# Designing a minibinder against PaaI

The target is the phenylacetic acid degradation PaaI protein homolog from Sulfolobaceae, or possibly one domain of it.

Target sequence: MKESPFLKFLNIELEEIREGYARVSGVVAKDFLNLHNTAHGSFIFAIADAAFEYISNFSRDSVALHMDIDFRRPVKEGEKVIAEAFEESSGKTTSLYRIIVKNEDGKLVAYVTALVYHLDN

Starting binder, 88 residues: SKELKRKVESLVEEYDAYDEEAENIDENDLAAIKSLYERVKALAEEAEAVKKAAPKPTKKGALVYYEIAVLLRHVKRLLKEVEAKNAQ

Here is the predicted structure of the unmutated complex.
């Protein structure tokens, strides 16, 4: 089976996939820390982006047009994060997704919105 | 369950074989591409049935369901392209 080299490097794993929903998980490794010893924002974005790529490319070929992220809570080394992607609206040419990143306690870590264009609509 | 695990492993084995076949296929061979498309389409239908019957998701299952969906679209595109060439 094929896996993204980037997601493999980050050890981000797909946990569930179905039409309109995806869930991925990852653990904050030492190499992914920022200068404050919490998860680098780029790692939090990468796990949200992974969930988004899986959901948006499950049924159709899609490319991102816009992504927006709000960082709400830091995550420490060794903590697990879970990104869940939801289809908010589905159109013929574009679709809108919401991605919620949470820690193991269910606290909001980041909130993401994403707009895609469908290549073979 | 043992039956679910066995079914998921069967999906992985078929996927790996068809993915390799797709990688090596002659893009101008209509008959070969059409045959592969029909087998990948059948695999995708089987994967959906296995997913629907599962009591809860598994990581290997989720990944193979995703990869099969991607492969199906790839092979469908190959078929569209070779049919377009032959229609000219």
């Amino acid at each position: 089976m094929k896996e993204s080299p980037f997601l493999k490097f980050l050890n981000i794993e797909l946990e569930e996939i179905r039409e309109g929903y995806a869930r991925v998980s990852g653990v904050v490794a030492k190499d992914f820390l920022n200068l404050h010893n919490t998860a680098h924002g780029s790692f939090i974005f990468a796990i949200a982006d992974a969930a988004f790529e899986y959901i948006s490319n499950f049924s159709r070929d899609s490319v991102a047009l816009h992504m927006d992220i709000d960082f709400r809570r830091p995550v420490k080394e060794g903590e697990k994060v879970i990104a869940e992607a939801f289809e908010e609206s589905s159109g013929k040419t574009t679709s809108l997704y919401r991605i919620i990143v949470k820690n193991e306690d269910g606290k909001l870590v980041a909130y993401v919105t994403a707009l895609v264009y469908h290549l073979d609509n | 369950s043992k039956e679910l695990k066995r079914k998921v492993e069967s999906l992985v084995e078929e996927y790996d074989a068809y993915d390799e076949e797709a990688e090596n296929i002659d893009e101008n061979d209509l008959a070969a591409i059409k045959s592969l498309y029909e087998r990948v389409k059948a695999l995708a239908e089987e994967a959906e049935a296995v997913k629907k019957a599962a009591p809860k998701p598994t990581k290997k299952g989720a990944l193979v369901y995703y990869e099969i969906a991607v492969l199906l679209r790839h092979v469908k595109r190959l078929l569209k392209e070779v049919e377009a060439k032959n229609a000219q």

The site spans the target's N-terminus (Met1 to Glu3), an acidic strand (Glu13 to Ile17), and a helix and loop running from Glu53 to Asp61. The binder's first helix meets the N-terminus, while its third reaches across all three regions. All structures and binding outcomes here come from computational prediction rather than measurement.

Each trial edits the baseline, meaning the best binder so far.

## Trial 1

Arginine in place of Tyr65 gives a large predicted loss. The tyrosine, on the third helix, rests against target Ile17, whereas the variant cannot be placed confidently. Trading a ring for a flexible, charged chain may remove packing that this design needs.

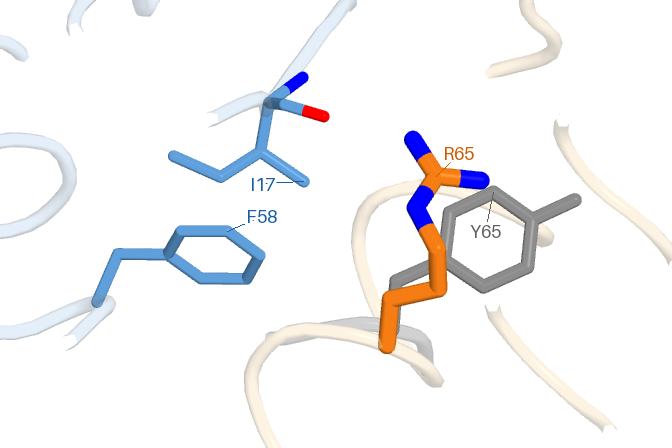
Arginine (orange) in place of Tyr65 (gray), overlaid on the earlier pose beside target Ile17 and Phe58 (blue). Throughout, dashed lines are the polar contacts of just the one model drawn; the text counts only contacts that most of the models share.

## Trial 2

Asparagine in place of Glu67 is computed to be favorable. The third-helix glutamate only grazes target Lys2, but asparagine lies against it and hydrogen-bonds to its backbone, which a short, neutral amide plausibly suits better. Binder Tyr66 also gains contact with target Asn57. Asn67 joins the baseline.

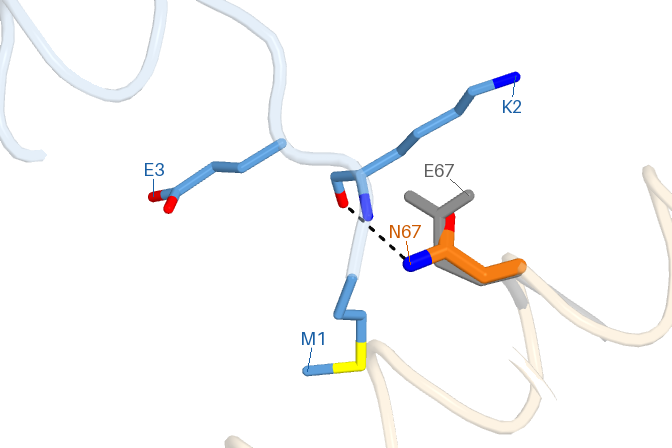
Asparagine in place of Glu67, with target Met1, Lys2 and Glu3.

## Trial 3

With arginine in place of Lys59 and glutamine in place of Asn67, the design is far inferior by the score. In the baseline, Lys59 forms a salt bridge with target Glu13, and Asn67 bonds to the target backbone. The variant has no reliable pose. Both edits preserve chemistry but add length, and either could be responsible.

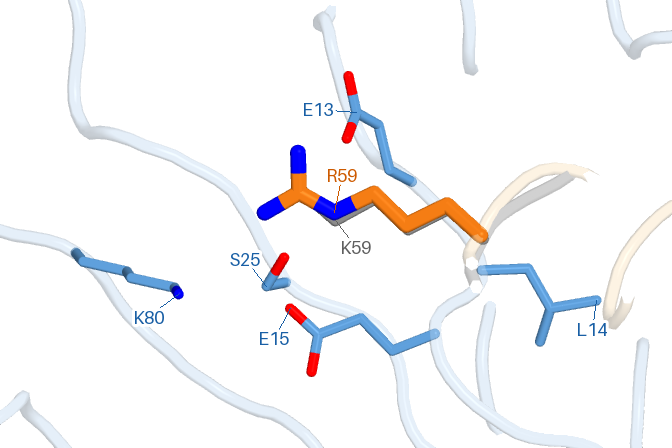
Arginine in place of Lys59, overlaid on the earlier pose near target Glu13 and Glu15.

## Trial 4

Methionine in place of Tyr66 is computed to be strongly unfavorable. This third-helix ring nestles among target Ile17, Tyr54, Asn57 and Phe58, and without it the binder's placement is uncertain. A slender methionine probably cannot replace that broad aromatic surface.

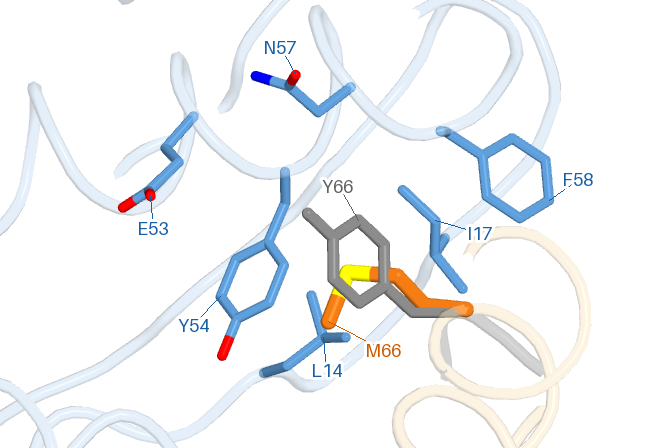
Methionine in place of Tyr66, overlaid on the earlier pose among target Ile17, Tyr54, Asn57 and Phe58.

## Trial 5

Glutamate in place of Val12 and histidine in place of Lys51 leave the prediction about level. On the first helix, Glu12 touches target Met1 as valine does. On the second, His51 turns marginal contacts into hydrogen bonds with target Glu16 and the Ile17 backbone. Binder Lys59 and Ala62 lose some packing along that strand, and neither edit is kept.

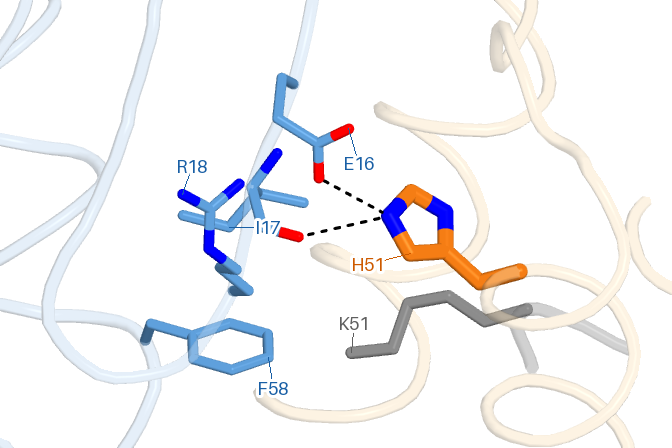
Histidine in place of Lys51, with target Glu16 and Ile17.

## Trial 6

Serine in place of Ala62 and isoleucine in place of Leu63 bring a large predicted loss. In the baseline's third helix, Ala62 sits against target Leu14 and Glu16, and Leu63 against target Met1. The variant finds no convincing pose, perhaps through added polarity, altered branching or both.

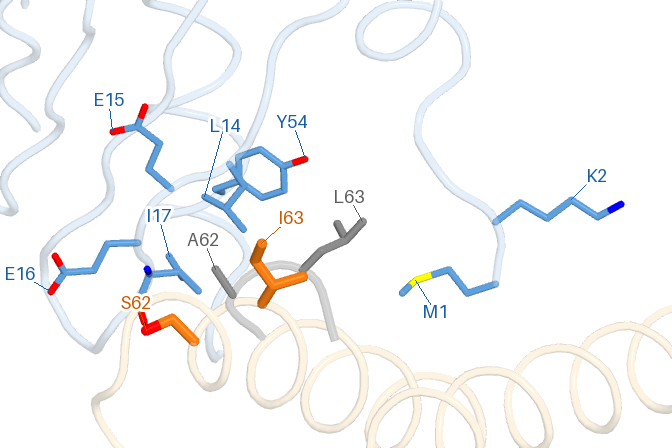
Serine in place of Ala62 and isoleucine in place of Leu63, with target Met1, Leu14 and Glu16.

## Trial 7

Arginine in place of Tyr65, now alongside Asn67, is far inferior by the score. Tyrosine's contact with target Ile17 again gives way to an uncertain pose, so Asn67 does not suffice to accommodate this edit.

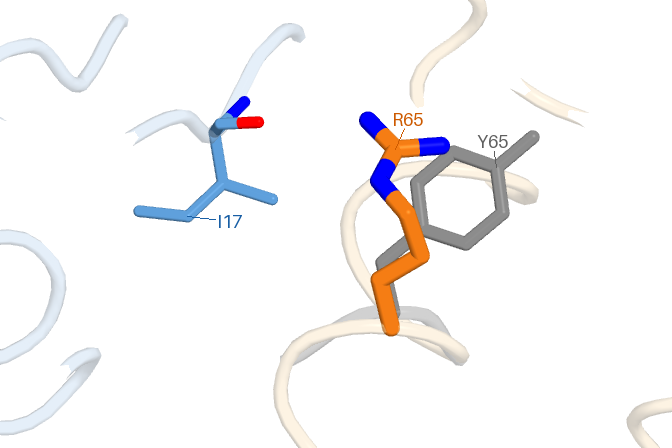
Arginine in place of Tyr65, overlaid on the earlier pose beside target Ile17.

## Trial 8

Proline in place of Tyr15 produces a large predicted loss. Tyrosine leans on target Met1, while proline makes no lasting target contact. Lacking a backbone amide hydrogen, proline may also distort the first helix.

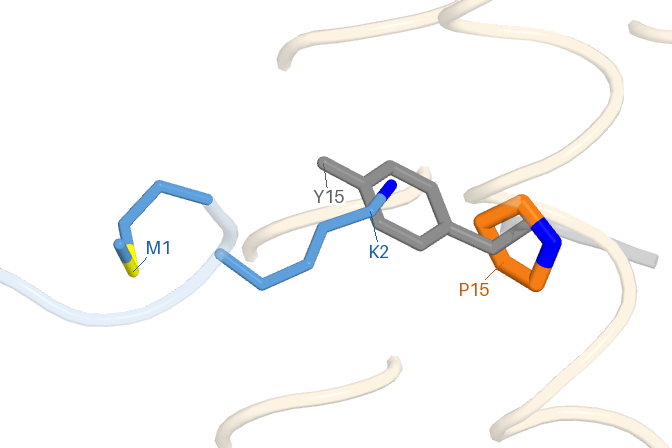
Proline in place of Tyr15, with target Met1 and Lys2.

## Trial 9

Valine in place of Asn67 is computed to be highly unfavorable. No dependable pose emerges. Valine's side chain cannot reproduce the hydrogen bond to the backbone of target Lys2, and its branching may suit the helix poorly.

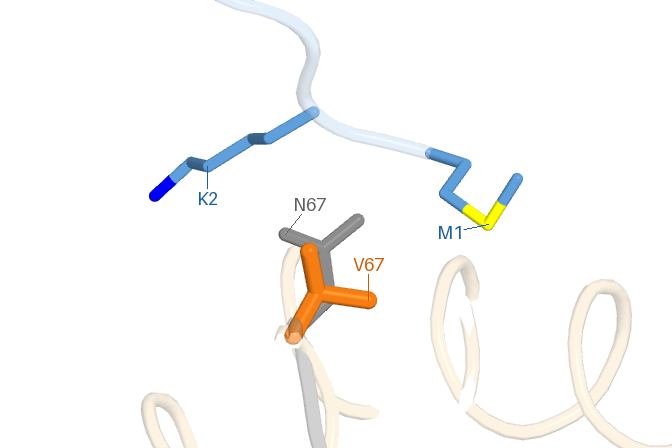
Valine in place of Asn67, overlaid on the earlier pose near target Met1 and Lys2.

## Trial 10

Leucine in place of Asn67 gives a large predicted loss, with the binder's placement unresolved. Leucine is comfortable in helices and close to asparagine in size, which points to the missing hydrogen bond with target Lys2 as a likely cause.

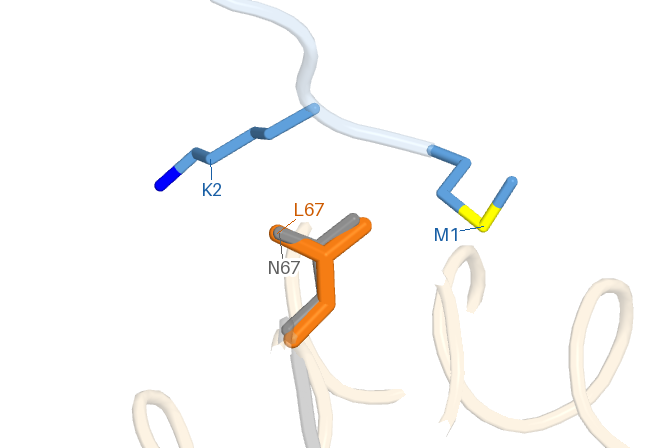
Leucine in place of Asn67, overlaid on the earlier pose near target Met1 and Lys2.

## Trial 11

Glycine in place of both Ala53 and Pro55 is far inferior by the score. Neither original residue, in the second helix and following loop respectively, steadily touches the target, so contacts do not explain the loss of a reliable pose. Two glycines may loosen the turn into the third helix.

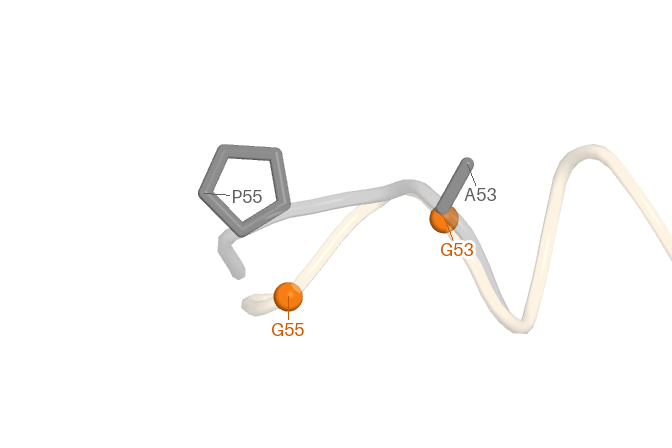
Glycine in place of Ala53 and Pro55, overlaid on the earlier pose with no target residue close enough to draw.

## Trial 12

Histidine in place of Lys51, on its own, yields a predicted gain and enters the baseline. Where lysine hardly reaches the target, histidine hydrogen-bonds to target Glu16 and the Ile17 backbone. Elsewhere, some strand packing is lost, while binder Lys59 and Leu63 engage target Glu3 and binder Lys60 meets target Met1. The comparison with trial 5 suggests that Glu12 cancels the benefit there.

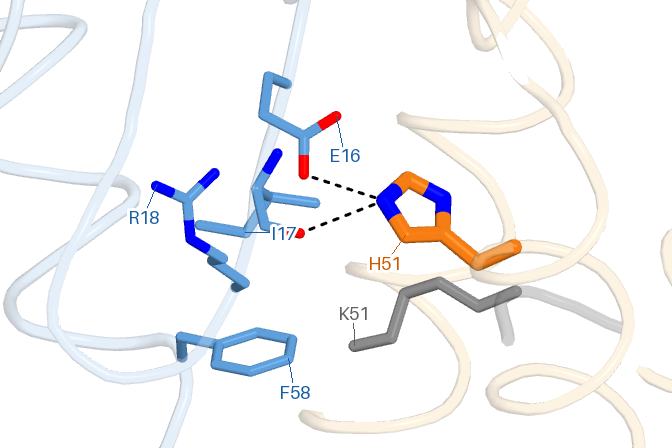
Histidine in place of Lys51, with target Glu16, Ile17, Arg18 and Phe58.

## Trial 13

Asparagine in place of His51 is computed to be roughly neutral, so histidine stays. Asparagine merely brushes target Ile17, and binder Pro57 regains contact with target Glu16. Histidine's hydrogen bonds appear dispensable.

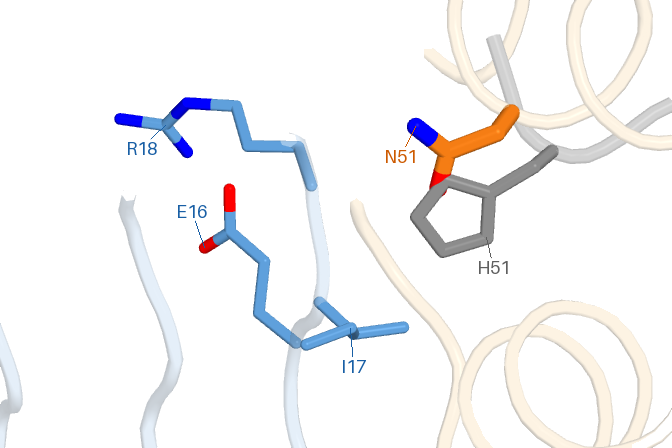
Asparagine in place of His51, with target Glu16, Ile17 and Arg18.

## Trial 14

Arginine in place of Pro57 and methionine in place of Ala62 cause a large predicted loss. Arg57, in the loop, turns a glancing contact into a salt bridge with target Glu16, and Met62 extends from target Leu14 along to Ile17. However, binder Lys59 loses packing with target Glu13, as does binder Tyr66 with target Ile17 and Asn57. Added bulk may displace more valuable contacts, though neither edit is tested alone.

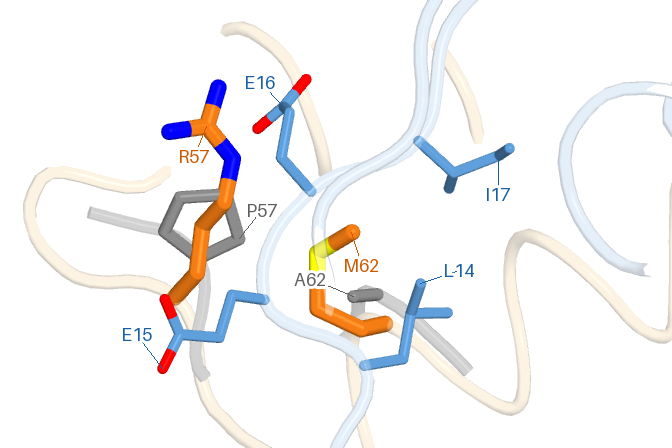
Arginine in place of Pro57 and methionine in place of Ala62, with target Leu14 through Ile17.

## Trial 15

Methionine in place of Val70 and asparagine in place of Arg73 are computed to be strongly unfavorable. On the third helix, Val70 scarcely meets target Asn57, but Arg73 bonds to the backbone of target Asn57 and Phe58 and pairs with target Asp61. Losing arginine's reach and charge could explain the uncertain pose, although methionine may contribute.

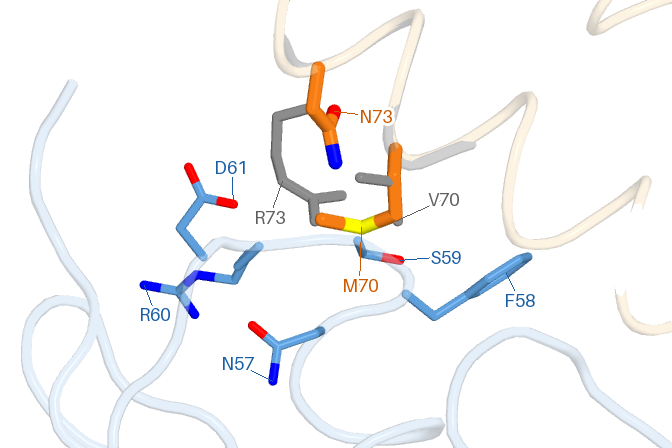
Methionine in place of Val70 and asparagine in place of Arg73, overlaid on the earlier pose near target Asn57 through Asp61.

## Trial 16

Glycine in place of His51 is about equal by the score, leaving the baseline unchanged. Glycine holds no target contact, further evidence that the hydrogen bonds to the strand do not by themselves explain histidine's advantage over lysine.

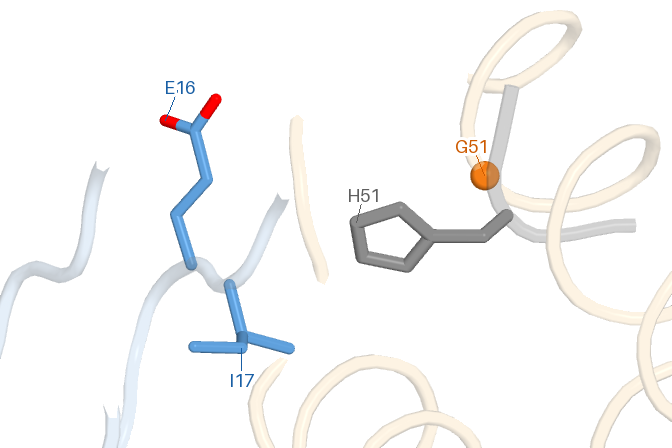
Glycine in place of His51, with target Glu16 and Ile17.

## Trial 17

Glutamate in place of His51 results in a large predicted loss. Histidine's hydrogen bonds disappear, and binder Tyr66 loses contact with target Asn57. Since glycine is tolerated without those bonds, repulsion from the acidic strand around target Glu16 is a likelier cause.

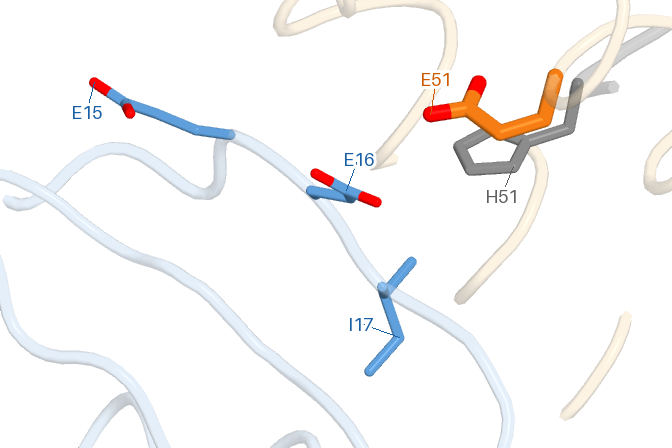
Glutamate in place of His51, with target Glu15, Glu16 and Ile17.

## Trial 18

With arginine in place of Tyr65 and lysine in place of His74, the design is superior by the score, and both edits are kept. Arg65 exchanges tyrosine's packing against target Ile17 and Phe58 for a hydrogen bond to the Ile17 backbone. His51 loses its hydrogen bonds and Lys59 its salt bridge to target Glu3, while binder Pro57, Lys59 and Ala62 recover strand packing.

His74, on the third helix, has no stable target contact, and Lys74 sits near the like charge of target Lys2, which does not explain a gain. The contrast with trial 7 could reflect Lys74, His51 or both.

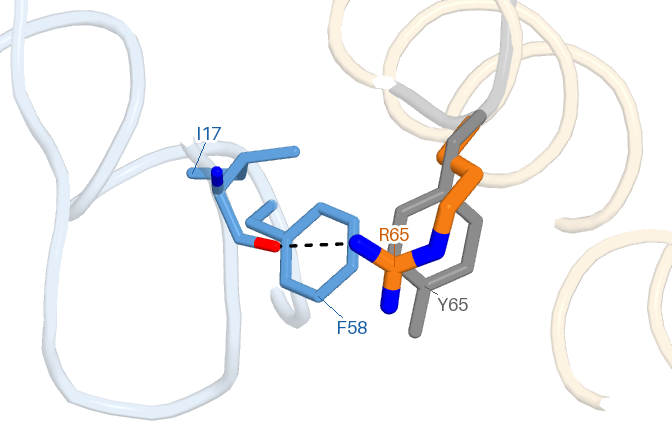
Arginine in place of Tyr65, with target Ile17 and Phe58.

## The resulting design

The best design comes from trial 18. It carries His51, Arg65, Asn67 and Lys74, and shows a large predicted gain over the start.

Final sequence: SKELKRKVESLVEEYDAYDEEAENIDENDLAAIKSLYERVKALAEEAEAVHKAAPKPTKKGALVRYNIAVLLRKVKRLLKEVEAKNAQ

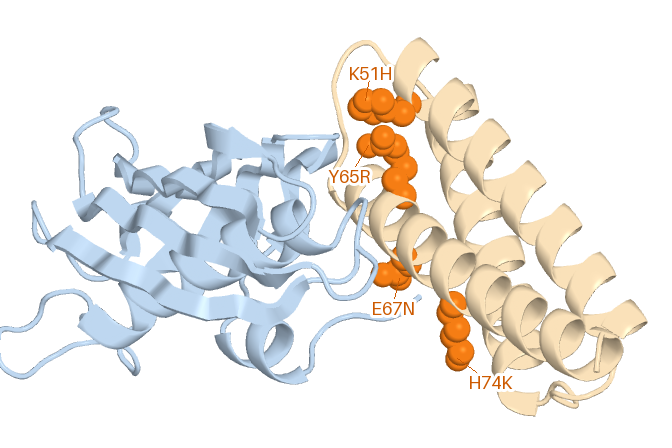
The final complex, with the target pale blue, the binder pale orange and the changed side chains as orange spheres.

## What this target wants

At the target's N-terminus, the predictions favor a short amide at binder position 67, bonding to the backbone of target Lys2. Binder Val12, Tyr15, Leu63 and Val64 supply hydrophobic packing around target Met1.

Along the target's helix and loop, they favor aromatic Tyr66 on the binder against target Tyr54 and Phe58. The best design also retains long, positive Arg73 and Arg77, paired with target Asp61.

Beside the acidic strand, it keeps a positive Lys59 and a small Ala62, though both are changed only in paired edits. Binder position 51 does best uncharged, as histidine, asparagine or glycine. Position 65 favors tyrosine in the earlier designs, with arginine favorable only in the company of His51 and Lys74.

The predictions argue against glutamate at binder position 51, valine or leucine at 67, proline at 15, paired glycines at 53 and 55, and combined bulk at 57 and 62, even when that bulk adds contacts.